# Reading an antibody interface on a bacterial tRNA ligase

The target is a glutamate--tRNA ligase family protein from Bacilli; the sequence used may be only one domain of it. Enzymes of this family attach glutamate to its tRNA. The binder is an antibody Fv, one heavy and one light variable domain, with residues numbered sequentially along each chain.

The structures and the effects described here are all computed: they are likely predictions from a structural model, and none has been verified by experiment.

Target sequence: GGEPYTIRMRVPENVTYEFEDLVRGPVTFESKDIGDWVLVKANGIPTYNYAVVLDDHFMEISHVFRGEEHLSNTPKQMMIFDAFGWEYPRFGHMTLIIN

Starting design: VH: QVQLVQSGAEVKKPGSSVKVSCKASGGTSNLLSVGWVRQAPGQGLEWVGSVIPTIDTENYARKFQGRVTITADKSSNIAYMELTSLRFEDTAVYYCARSFGFPPGKKSRSNDDNESVWGQGTTVTVSS VL: QSALTQPPSASGSPGQSVTISCTGTYNDMGNTNLISWYQQHAGKVPKLMIFEVSKRASGVPDRFSGSKSGNTASLTVSGLQAEDEADYYCSSLPIVELTHVFGGGTKLTVL

The predicted pose of the binder on its target:
Amino acid sequence: GGEPYTIRMRVPENVTYEFEDLVRGPVTFESKDIGDWVLVKANGIPTYNYAVVLDDHFMEISHVFRGEEHLSNTPKQMMIFDAFGWEYPRFGHMTLIIN
Amino acid sequence: QVQLVQSGAEVKKPGSSVKVSCKASGGTSNLLSVGWVRQAPGQGLEWVGSVIPTIDTENYARKFQGRVTITADKSSNIAYMELTSLRFEDTAVYYCARSFGFPPGKKSRSNDDNESVWGQGTTVTVSS
Amino acid sequence: QSALTQPPSASGSPGQSVTISCTGTYNDMGNTNLISWYQQHAGKVPKLMIFEVSKRASGVPDRFSGSKSGNTASLTVSGLQAEDEADYYCSSLPIVELTHVFGGGTKLTVL
């Protein structure tokens, strides 16, 4: 081959992604709301969620605290952890100040 | 403890196909994490392929592209590797292994599905 | 012609240390920490010894250690014992291509 191509995540059907957020308590996402997404770009660069999971796993990060704008990234990251058989870190999503 | 039991030895003619099975027993199974490795007589280990759930790409070694199909039957806990258009150089022992390349760390997910274990091997001989 | 290059043989006397190298390209070795080492005694199935560069699999004695620098991974066997005589294979999963590669193997002889 010589043509660049993407590597994509195929989201499993009828799966519920559920975790106990350290700040928000129970959080649930349904797979139907997450559509398929790009894992590795055509130029060979991992996308954000893949890069974050790789970094977190190999740095042995146990706890992830981030702003609530990242909450919807959690099920995508859980999919990557699952694909490699890795343990999730504990997630905490902080509420932003609303005007 | 998880065990992987493979189907018995096969003798095949060039140009035919072989389908090797790998059954998991002794625990909760995730056969979608099973990988296949072969070893020709007197030679080293060679990757054949696997299925990585949720990743939409072929995880087959380039030399087997178009000739290998790896599947799993979740209801029976059996994974299969089918190799077509057999050649004399395909003569080898074929192994299945769970969590191949991704053995659980200290913080692995709870379940014995994350244990790294190998099947006993299946000898495939291609002879005219 | 393996994607990862290992010396075909290595040897040492009981009690010594032996290091086996495994070298690949940046894409096959340098940009991934999914590096494993397998031990295979004659006539036996392979056994996982080291994963993720340096982590020992369950039941593997601490005299087996792994490391990586650049595009080269290393398996070191210290306090060499007779039962360490076996073939040793490295492998990697490149994180971009997600296709496993193996080294050609190293026959370790205990003198």

## The starting design and how it sat

In the model, heavy CDR-H2 ran beside a target strand. Heavy T54 and D56 paired backbone to backbone with target R10 and R8, and the acidic D56 side chain formed a salt bridge with R10. Nearby, heavy I52 and I55 packed against A83, with I55 also reaching L39, and T57 lay on I7.

Heavy CDR-H3 covered the target's F84 to Y88 stretch. F102 packed on F84, K107 on E87, and R109 reached both D82 and Y88. The light chain took the other side: N33 and L34 on F58, E52 hydrogen-bonded to H57, I95 against L54, V96 on G44, and L98 on I7 and F84.

Each mutant below is compared with the parent, meaning the best design up to that point.

## CDR-H3 and CDR-H2 on the heavy chain

The first mutant, heavy R109->Y/light N33->D, was predicted to be tolerated, ranking level with the parent, which was kept. Heavy R109 had bridged to D82 and hydrogen-bonded to Y88; Y109 held no steady contact. Light D33 still packed on F58. The R109 contacts were perhaps worth little in this pose, since losing them cost nothing visible.

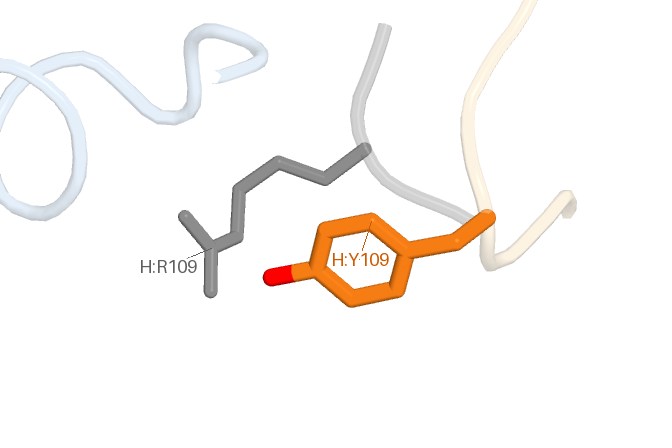
Heavy R109->Y, with the old side chain in gray and the new one in orange; no residue of the target, colored blue, is close enough to be drawn. The close-ups each come from a single predicted structure, whose polar contacts are dashed; some don't hold up in repeat predictions, and the text doesn't count them.

The mutant heavy I55->V/light V96->K was predicted to be damaging, and the parent stayed. Heavy I55 had packed on L39 and A83, whereas V55 only grazed I7, R8 and M9. Light K96 still lay on G44, but light E52 lost its packing on H57. The shorter valine probably filled the apolar patch less well, though the lysine may share the blame.

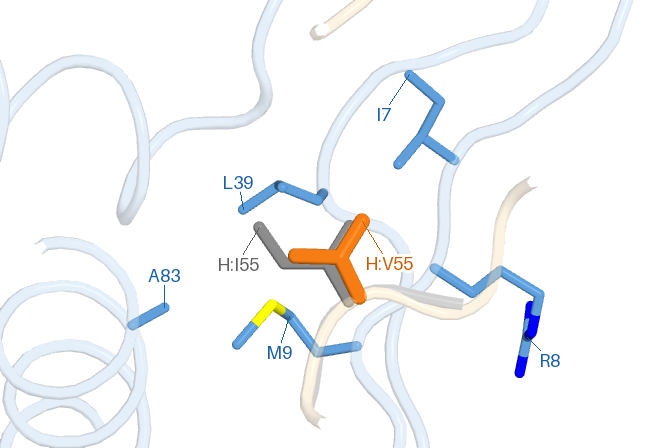
Heavy I55->V, shown with target residues I7, R8, M9, L39 and A83.

Heavy K106->R, tested alone, was predicted to be neutral, and the parent was unchanged. Neither K106 nor R106 held a steady target contact, and the positive charge was conserved, so a small effect is unsurprising. Elsewhere, heavy R109 lost its hydrogen bond to Y88.

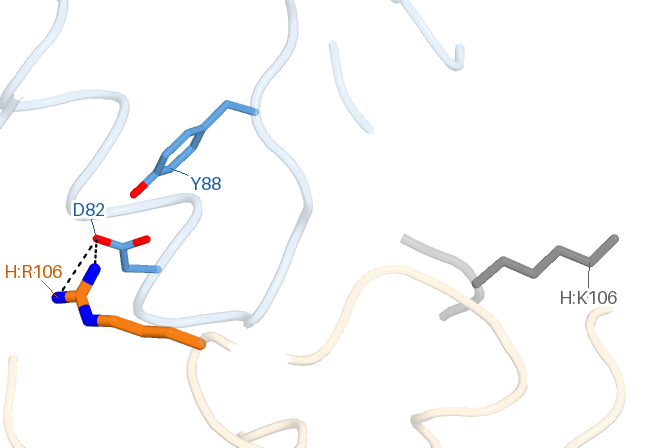
Heavy K106->R, with the old binder laid onto the new pose and target residues D82 and Y88 drawn.

The mutant heavy I52->V/F102->G was predicted to be severely damaging, and the parent stayed. I52 had packed on A83 and F102 on F84; the model could not place the mutant with confidence, so there are no new contacts to compare. Glycine has no side chain with which to hold the target, which may have contributed, but the pair cannot be separated.

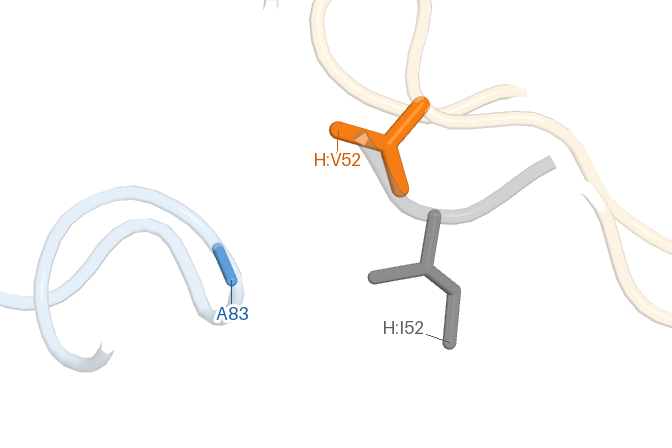
Heavy I52->V, laid onto the earlier design's pose beside target residue A83.

## Light E52 and its heavy-chain companions

The mutant heavy K107->F/light E52->L was predicted to be severely damaging, so the parent was retained. Heavy K107 had lain against the acidic E87, and light E52 had hydrogen-bonded to H57 while packing on H57 and F58. Both replacements were uncharged and apolar, and no reliable placement emerged. Lost polar partners are a plausible cause, but the test does not say which mattered more.

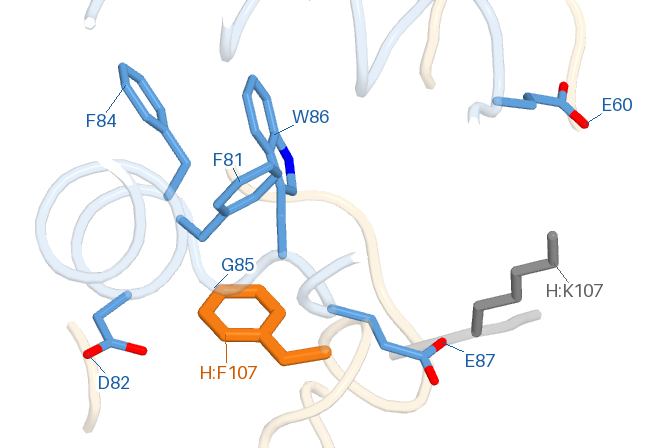
Heavy K107->F, laid onto the earlier design's pose with target residues E60, F81, D82, F84, G85, W86 and E87.

The mutant heavy N114->S/light E52->H also underperformed in silico by a wide margin, leaving the parent in place. Heavy N114 had made only fleeting contact with G85, while light E52 was well engaged with H57 and F58. The binding pose again became uncertain. Suspicion falls on light H52, which lacks glutamate's negative charge, though N114->S was not tested separately.

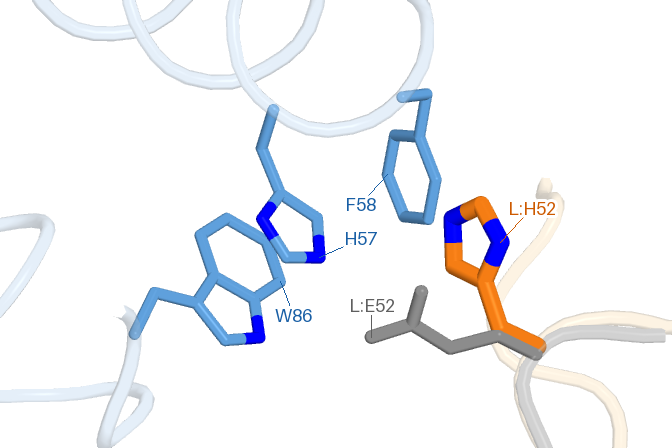
Light E52->H, laid onto the earlier design's pose with target residues H57, F58 and W86.

The mutant heavy F102->D/R109->K was predicted to be tolerated, about equal to the parent, which did not change. D102 gave up the packing of F102 on F84 but hydrogen-bonded to W86 and packed on it. K109 held no steady contact, unlike R109 before it. Position 102 evidently did not require an aromatic ring; a polar side chain could find its own partner.

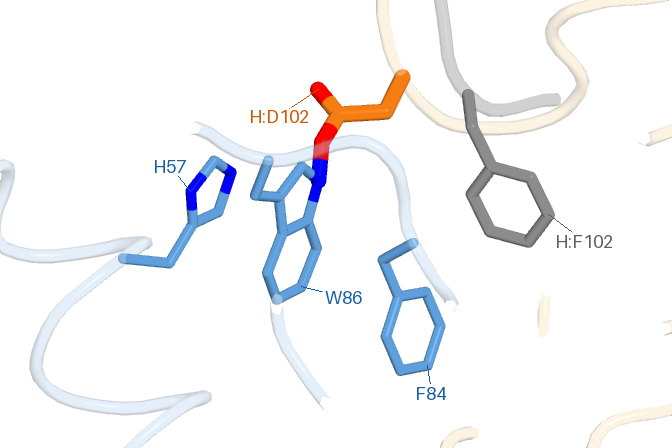
Heavy F102->D, shown with target residues H57, F84 and W86.

The mutant heavy F102->I/light E52->H was predicted to be severely damaging, and the parent stayed. The packing of heavy F102 on F84 and the light E52 contacts with H57 and F58 were both put at risk, and the model found no dependable pose. Isoleucine is apolar but not aromatic, and histidine lacks the acid's charge; either change could have contributed.

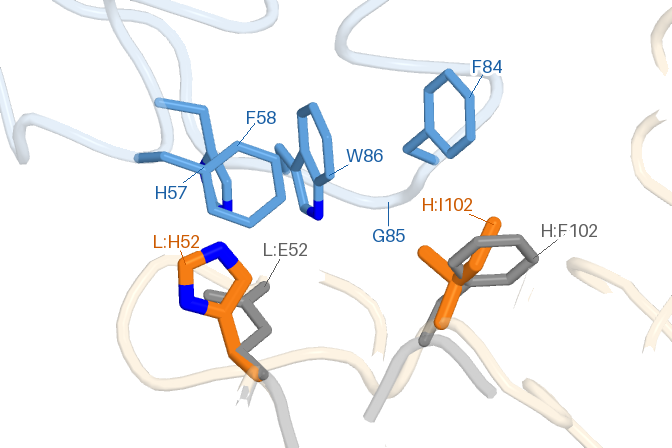
Heavy F102->I and light E52->H, laid onto the earlier design's pose with target residues H57, F58, F84, G85 and W86.

Heavy P53->T, a single substitution, was predicted to be damaging, so the parent was kept. P53 had only brushed A83, and T53 held nothing steadily. The larger changes were in its neighbors: T54 lost its pairing with R10 and its packing on P12, and I55 came off L39. D56 gained a backbone hydrogen bond to R10, and heavy E58 a salt bridge with it. The proline may have helped to keep the loop in shape, as its ring restricts the backbone.

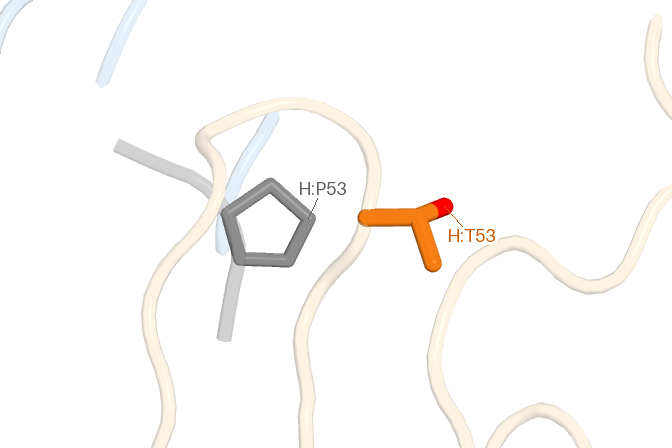
Heavy P53->T, with the old binder laid onto the new pose; no target residue is close enough to be drawn.

The mutant light E52->N/V96->H was predicted to be severely damaging, and the parent stayed. E52 had engaged H57 and F58, and V96 had packed on G44; no confident arrangement replaced them. Asparagine is polar but uncharged, so loss of the acid is a reasonable suspect, with the V96 change confounding the result.

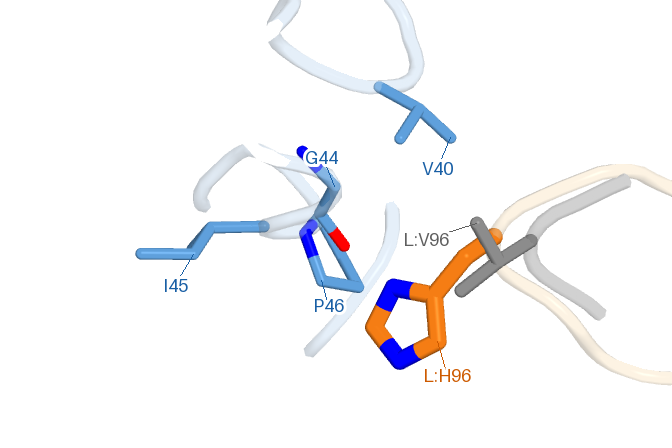
Light V96->H, shown with target residues V40, G44, I45 and P46.

## CDR-H3 together with light CDR-L1

The mutant heavy K106->R/light N33->Q was predicted to be advantageous and became the new parent. Light Q33 packed on F58 as N33 had, and heavy R106 now lightly touched G85. Against that, I55 lost its packing on L39 and A83, and R109 its salt bridge with D82. The contact list therefore does not explain the gain. Because K106->R alone had been neutral, N33->Q, or the two together, probably mattered; glutamine's longer side chain may have suited F58 better.

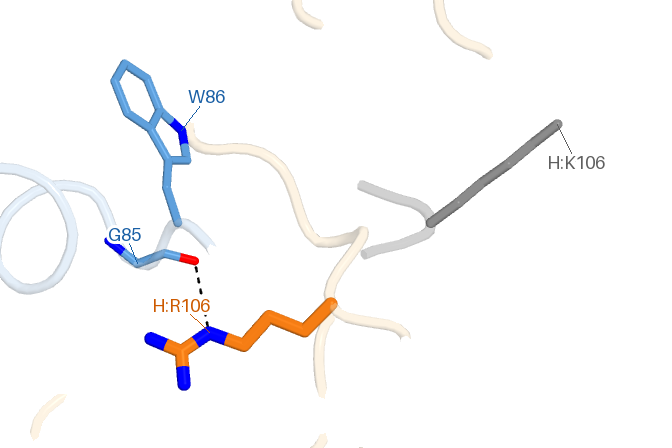
Heavy K106->R, with the old binder laid onto the new pose and target residues G85 and W86 drawn.

The mutant heavy F102->K/light M29->A outperformed the parent in silico and replaced it. F102 had packed on F84; K102 instead formed a salt bridge with D82, paired with it backbone to backbone, packed on D82 and G85, and hydrogen-bonded to Y88. The whole pose shifted, bringing heavy P104 onto P12 and V15 and I55 back onto A83. Light position 29 had no steady contact before or after. Opposite charges meeting at D82 offer a likely reason, though M29->A was not tested alone.

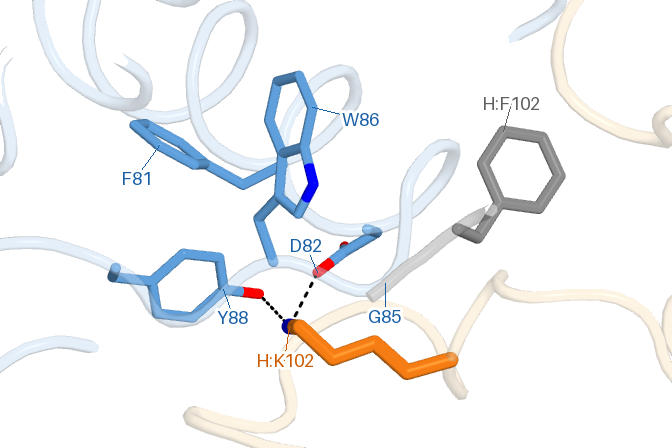
Heavy F102->K, with the old binder laid onto the new pose and target residues F81, D82, G85, W86 and Y88 drawn.

## CDR-L3 and the CDR-H2 loop

Light L98->F, a single substitution, was predicted to be advantageous and was carried forward into the parent. L98 had packed on I7 and F84; F98 kept both and added L39 and Y50. Heavy I55 lost A83 and light V96 lost G44, but the exchange was still favorable overall. The larger aromatic side chain probably covered more of this apolar and aromatic pocket.

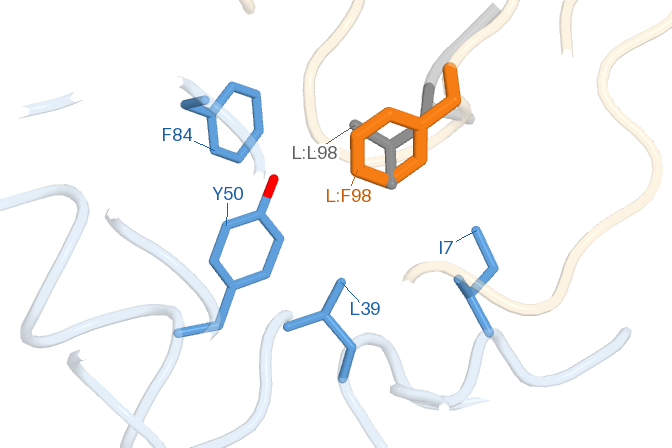
Light L98->F, shown with target residues I7, L39, Y50 and F84.

The mutant heavy I55->F/G105->S was predicted to be severely damaging, and the parent stayed. F55 packed more widely than I55, on M9, L39, A83 and F84 rather than L39 alone. S105, however, lost the backbone hydrogen bonds that G105 had made to D82 and Y88, and the contacts of P53 with R10, T54 with P12 and D56 with R8 weakened or vanished. The bulkier ring may have disturbed the loop, but the G105 change is an equally good suspect.

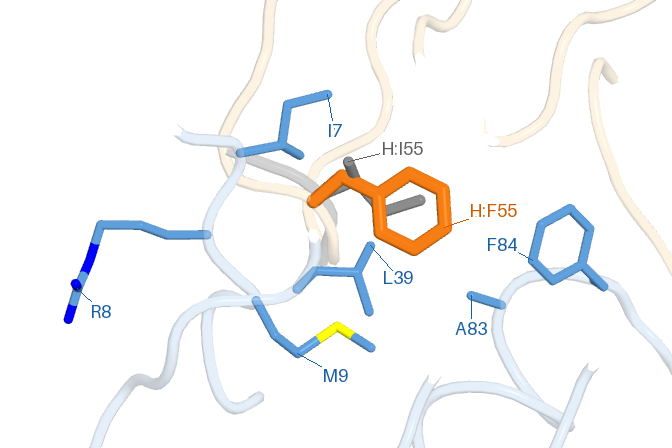
Heavy I55->F, shown with target residues I7, R8, M9, L39, A83 and F84.

The mutant heavy P53->T/light I95->L was predicted to be tolerated, level with the parent, which was not replaced. P53 had made a backbone hydrogen bond to R10, while T53 merely skimmed it. Light L95 kept its backbone hydrogen bond to Y50 and moved its packing from L54 to F58 and F84. Heavy F100 lost A83 and light L34 lost F84. Isoleucine and leucine are similar in size and equally apolar, which fits a mild effect.

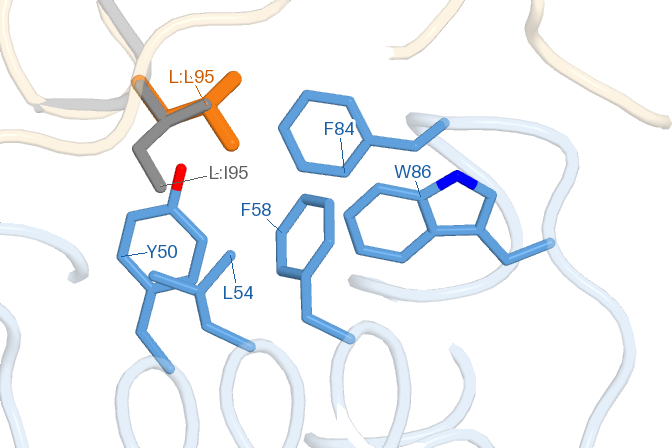
Light I95->L, shown with target residues Y50, L54, F58, F84 and W86.

The mutant heavy T57->V/light I95->L was predicted to be damaging, and the parent stayed. V57 still packed on I7, and L95 kept Y50 and L54 while adding F84. The losses lay in CDR-H2: P53 to R10, T54 to P12, and the packing of D56 on R8. Since I95->L had been tolerated in other company, losing the threonine's polar group is the likelier problem, but this was not isolated.

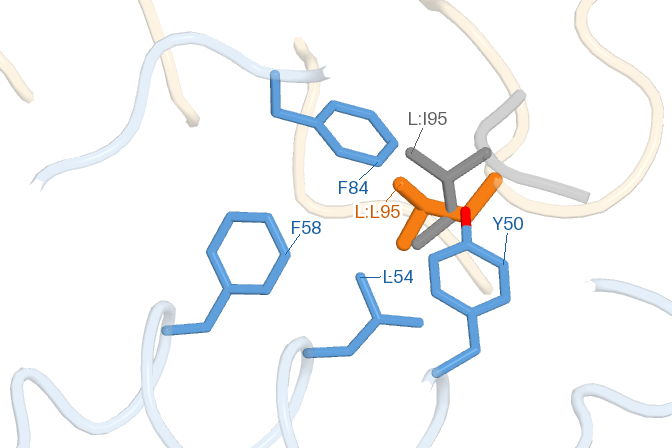
Light I95->L in the mutant with heavy T57->V, shown with target residues Y50, L54, F58 and F84.

## The tip of CDR-H3

The mutant heavy G101->R/K102->R was predicted to be damaging, and the parent was kept. R101 packed on G85, where G101 had made only passing contacts. R102 held nothing steadily, although K102 had engaged D82, G85 and Y88. F100 also came away from A83 and F84, and P104 from P12. Arginine keeps the positive charge, so charge alone was apparently not enough; the added bulk of two arginines may have upset the tip.

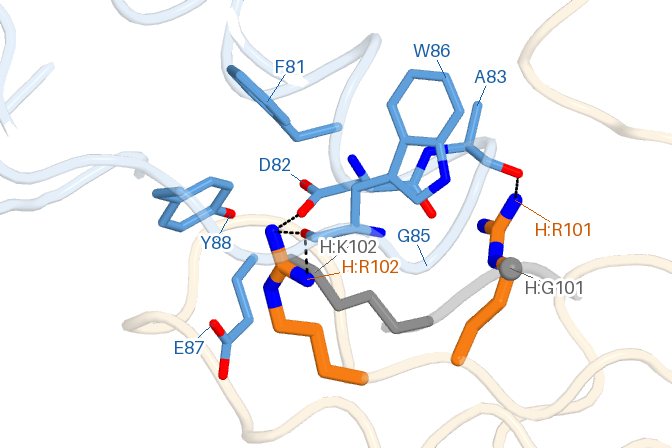
Heavy G101->R and K102->R, shown with target residues F81, D82, A83, G85, W86, E87 and Y88.

## The assembled interface

The best design overall was the parent that carried heavy F102->K/K106->R and light M29->A/N33->Q/L98->F. It was predicted to be far better than the starting design, with a confidently modelled interface.

Final design: VH: QVQLVQSGAEVKKPGSSVKVSCKASGGTSNLLSVGWVRQAPGQGLEWVGSVIPTIDTENYARKFQGRVTITADKSSNIAYMELTSLRFEDTAVYYCARSFGKPPGRKSRSNDDNESVWGQGTTVTVSS VL: QSALTQPPSASGSPGQSVTISCTGTYNDAGNTQLISWYQQHAGKVPKLMIFEVSKRASGVPDRFSGSKSGNTASLTVSGLQAEDEADYYCSSLPIVEFTHVFGGGTKLTVL

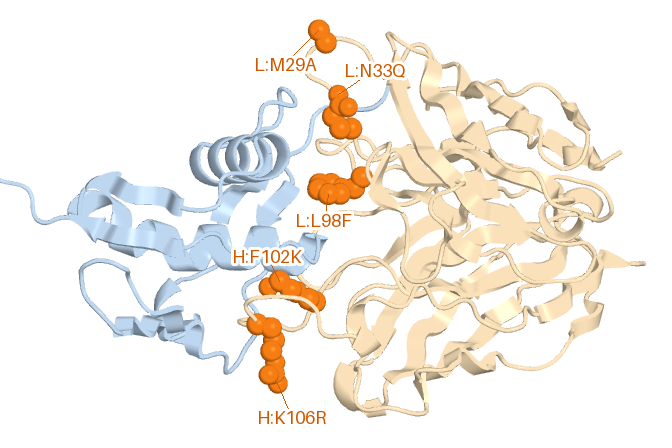
The whole final complex, with the target in pale blue, the binder in pale orange, and the side chains that differ from the start as orange spheres.

## What this target wants from a binder

The predictions favor a CDR-H3 that meets D82 and Y88 with a lysine at heavy 102. Aspartate was tolerated there in an earlier parent, while glycine, isoleucine and arginine appeared only in losing pairs. Heavy G105 is best left alone, as its backbone bonded to D82 and Y88 and its one replacement came in a failed pair. Heavy R109 looked replaceable in the starting pose.

On the light chain, the clearest lesson is a phenylalanine at 98, tested by itself, which suits the pocket of I7, L39, Y50 and F84. An acid at light 52, facing H57, also seems important: leucine, histidine and asparagine all coincided with severe predicted losses, though never alone. Glutamine at 33 is a reasonable choice against F58, and position 95 accepts either isoleucine or leucine.

In CDR-H2, the predictions favor keeping the loop that follows R8 and R10, including the untested D56 with its salt bridge to R10. Isoleucine at 55 is the safest choice, since both smaller and larger replacements fell in losing pairs. P53->T was harmful in one parent and tolerated in another, so its value depends on context. The main things to avoid are removing the acid at light 52, crowding the CDR-H3 tip, and disturbing CDR-H2 for the sake of a few extra contacts.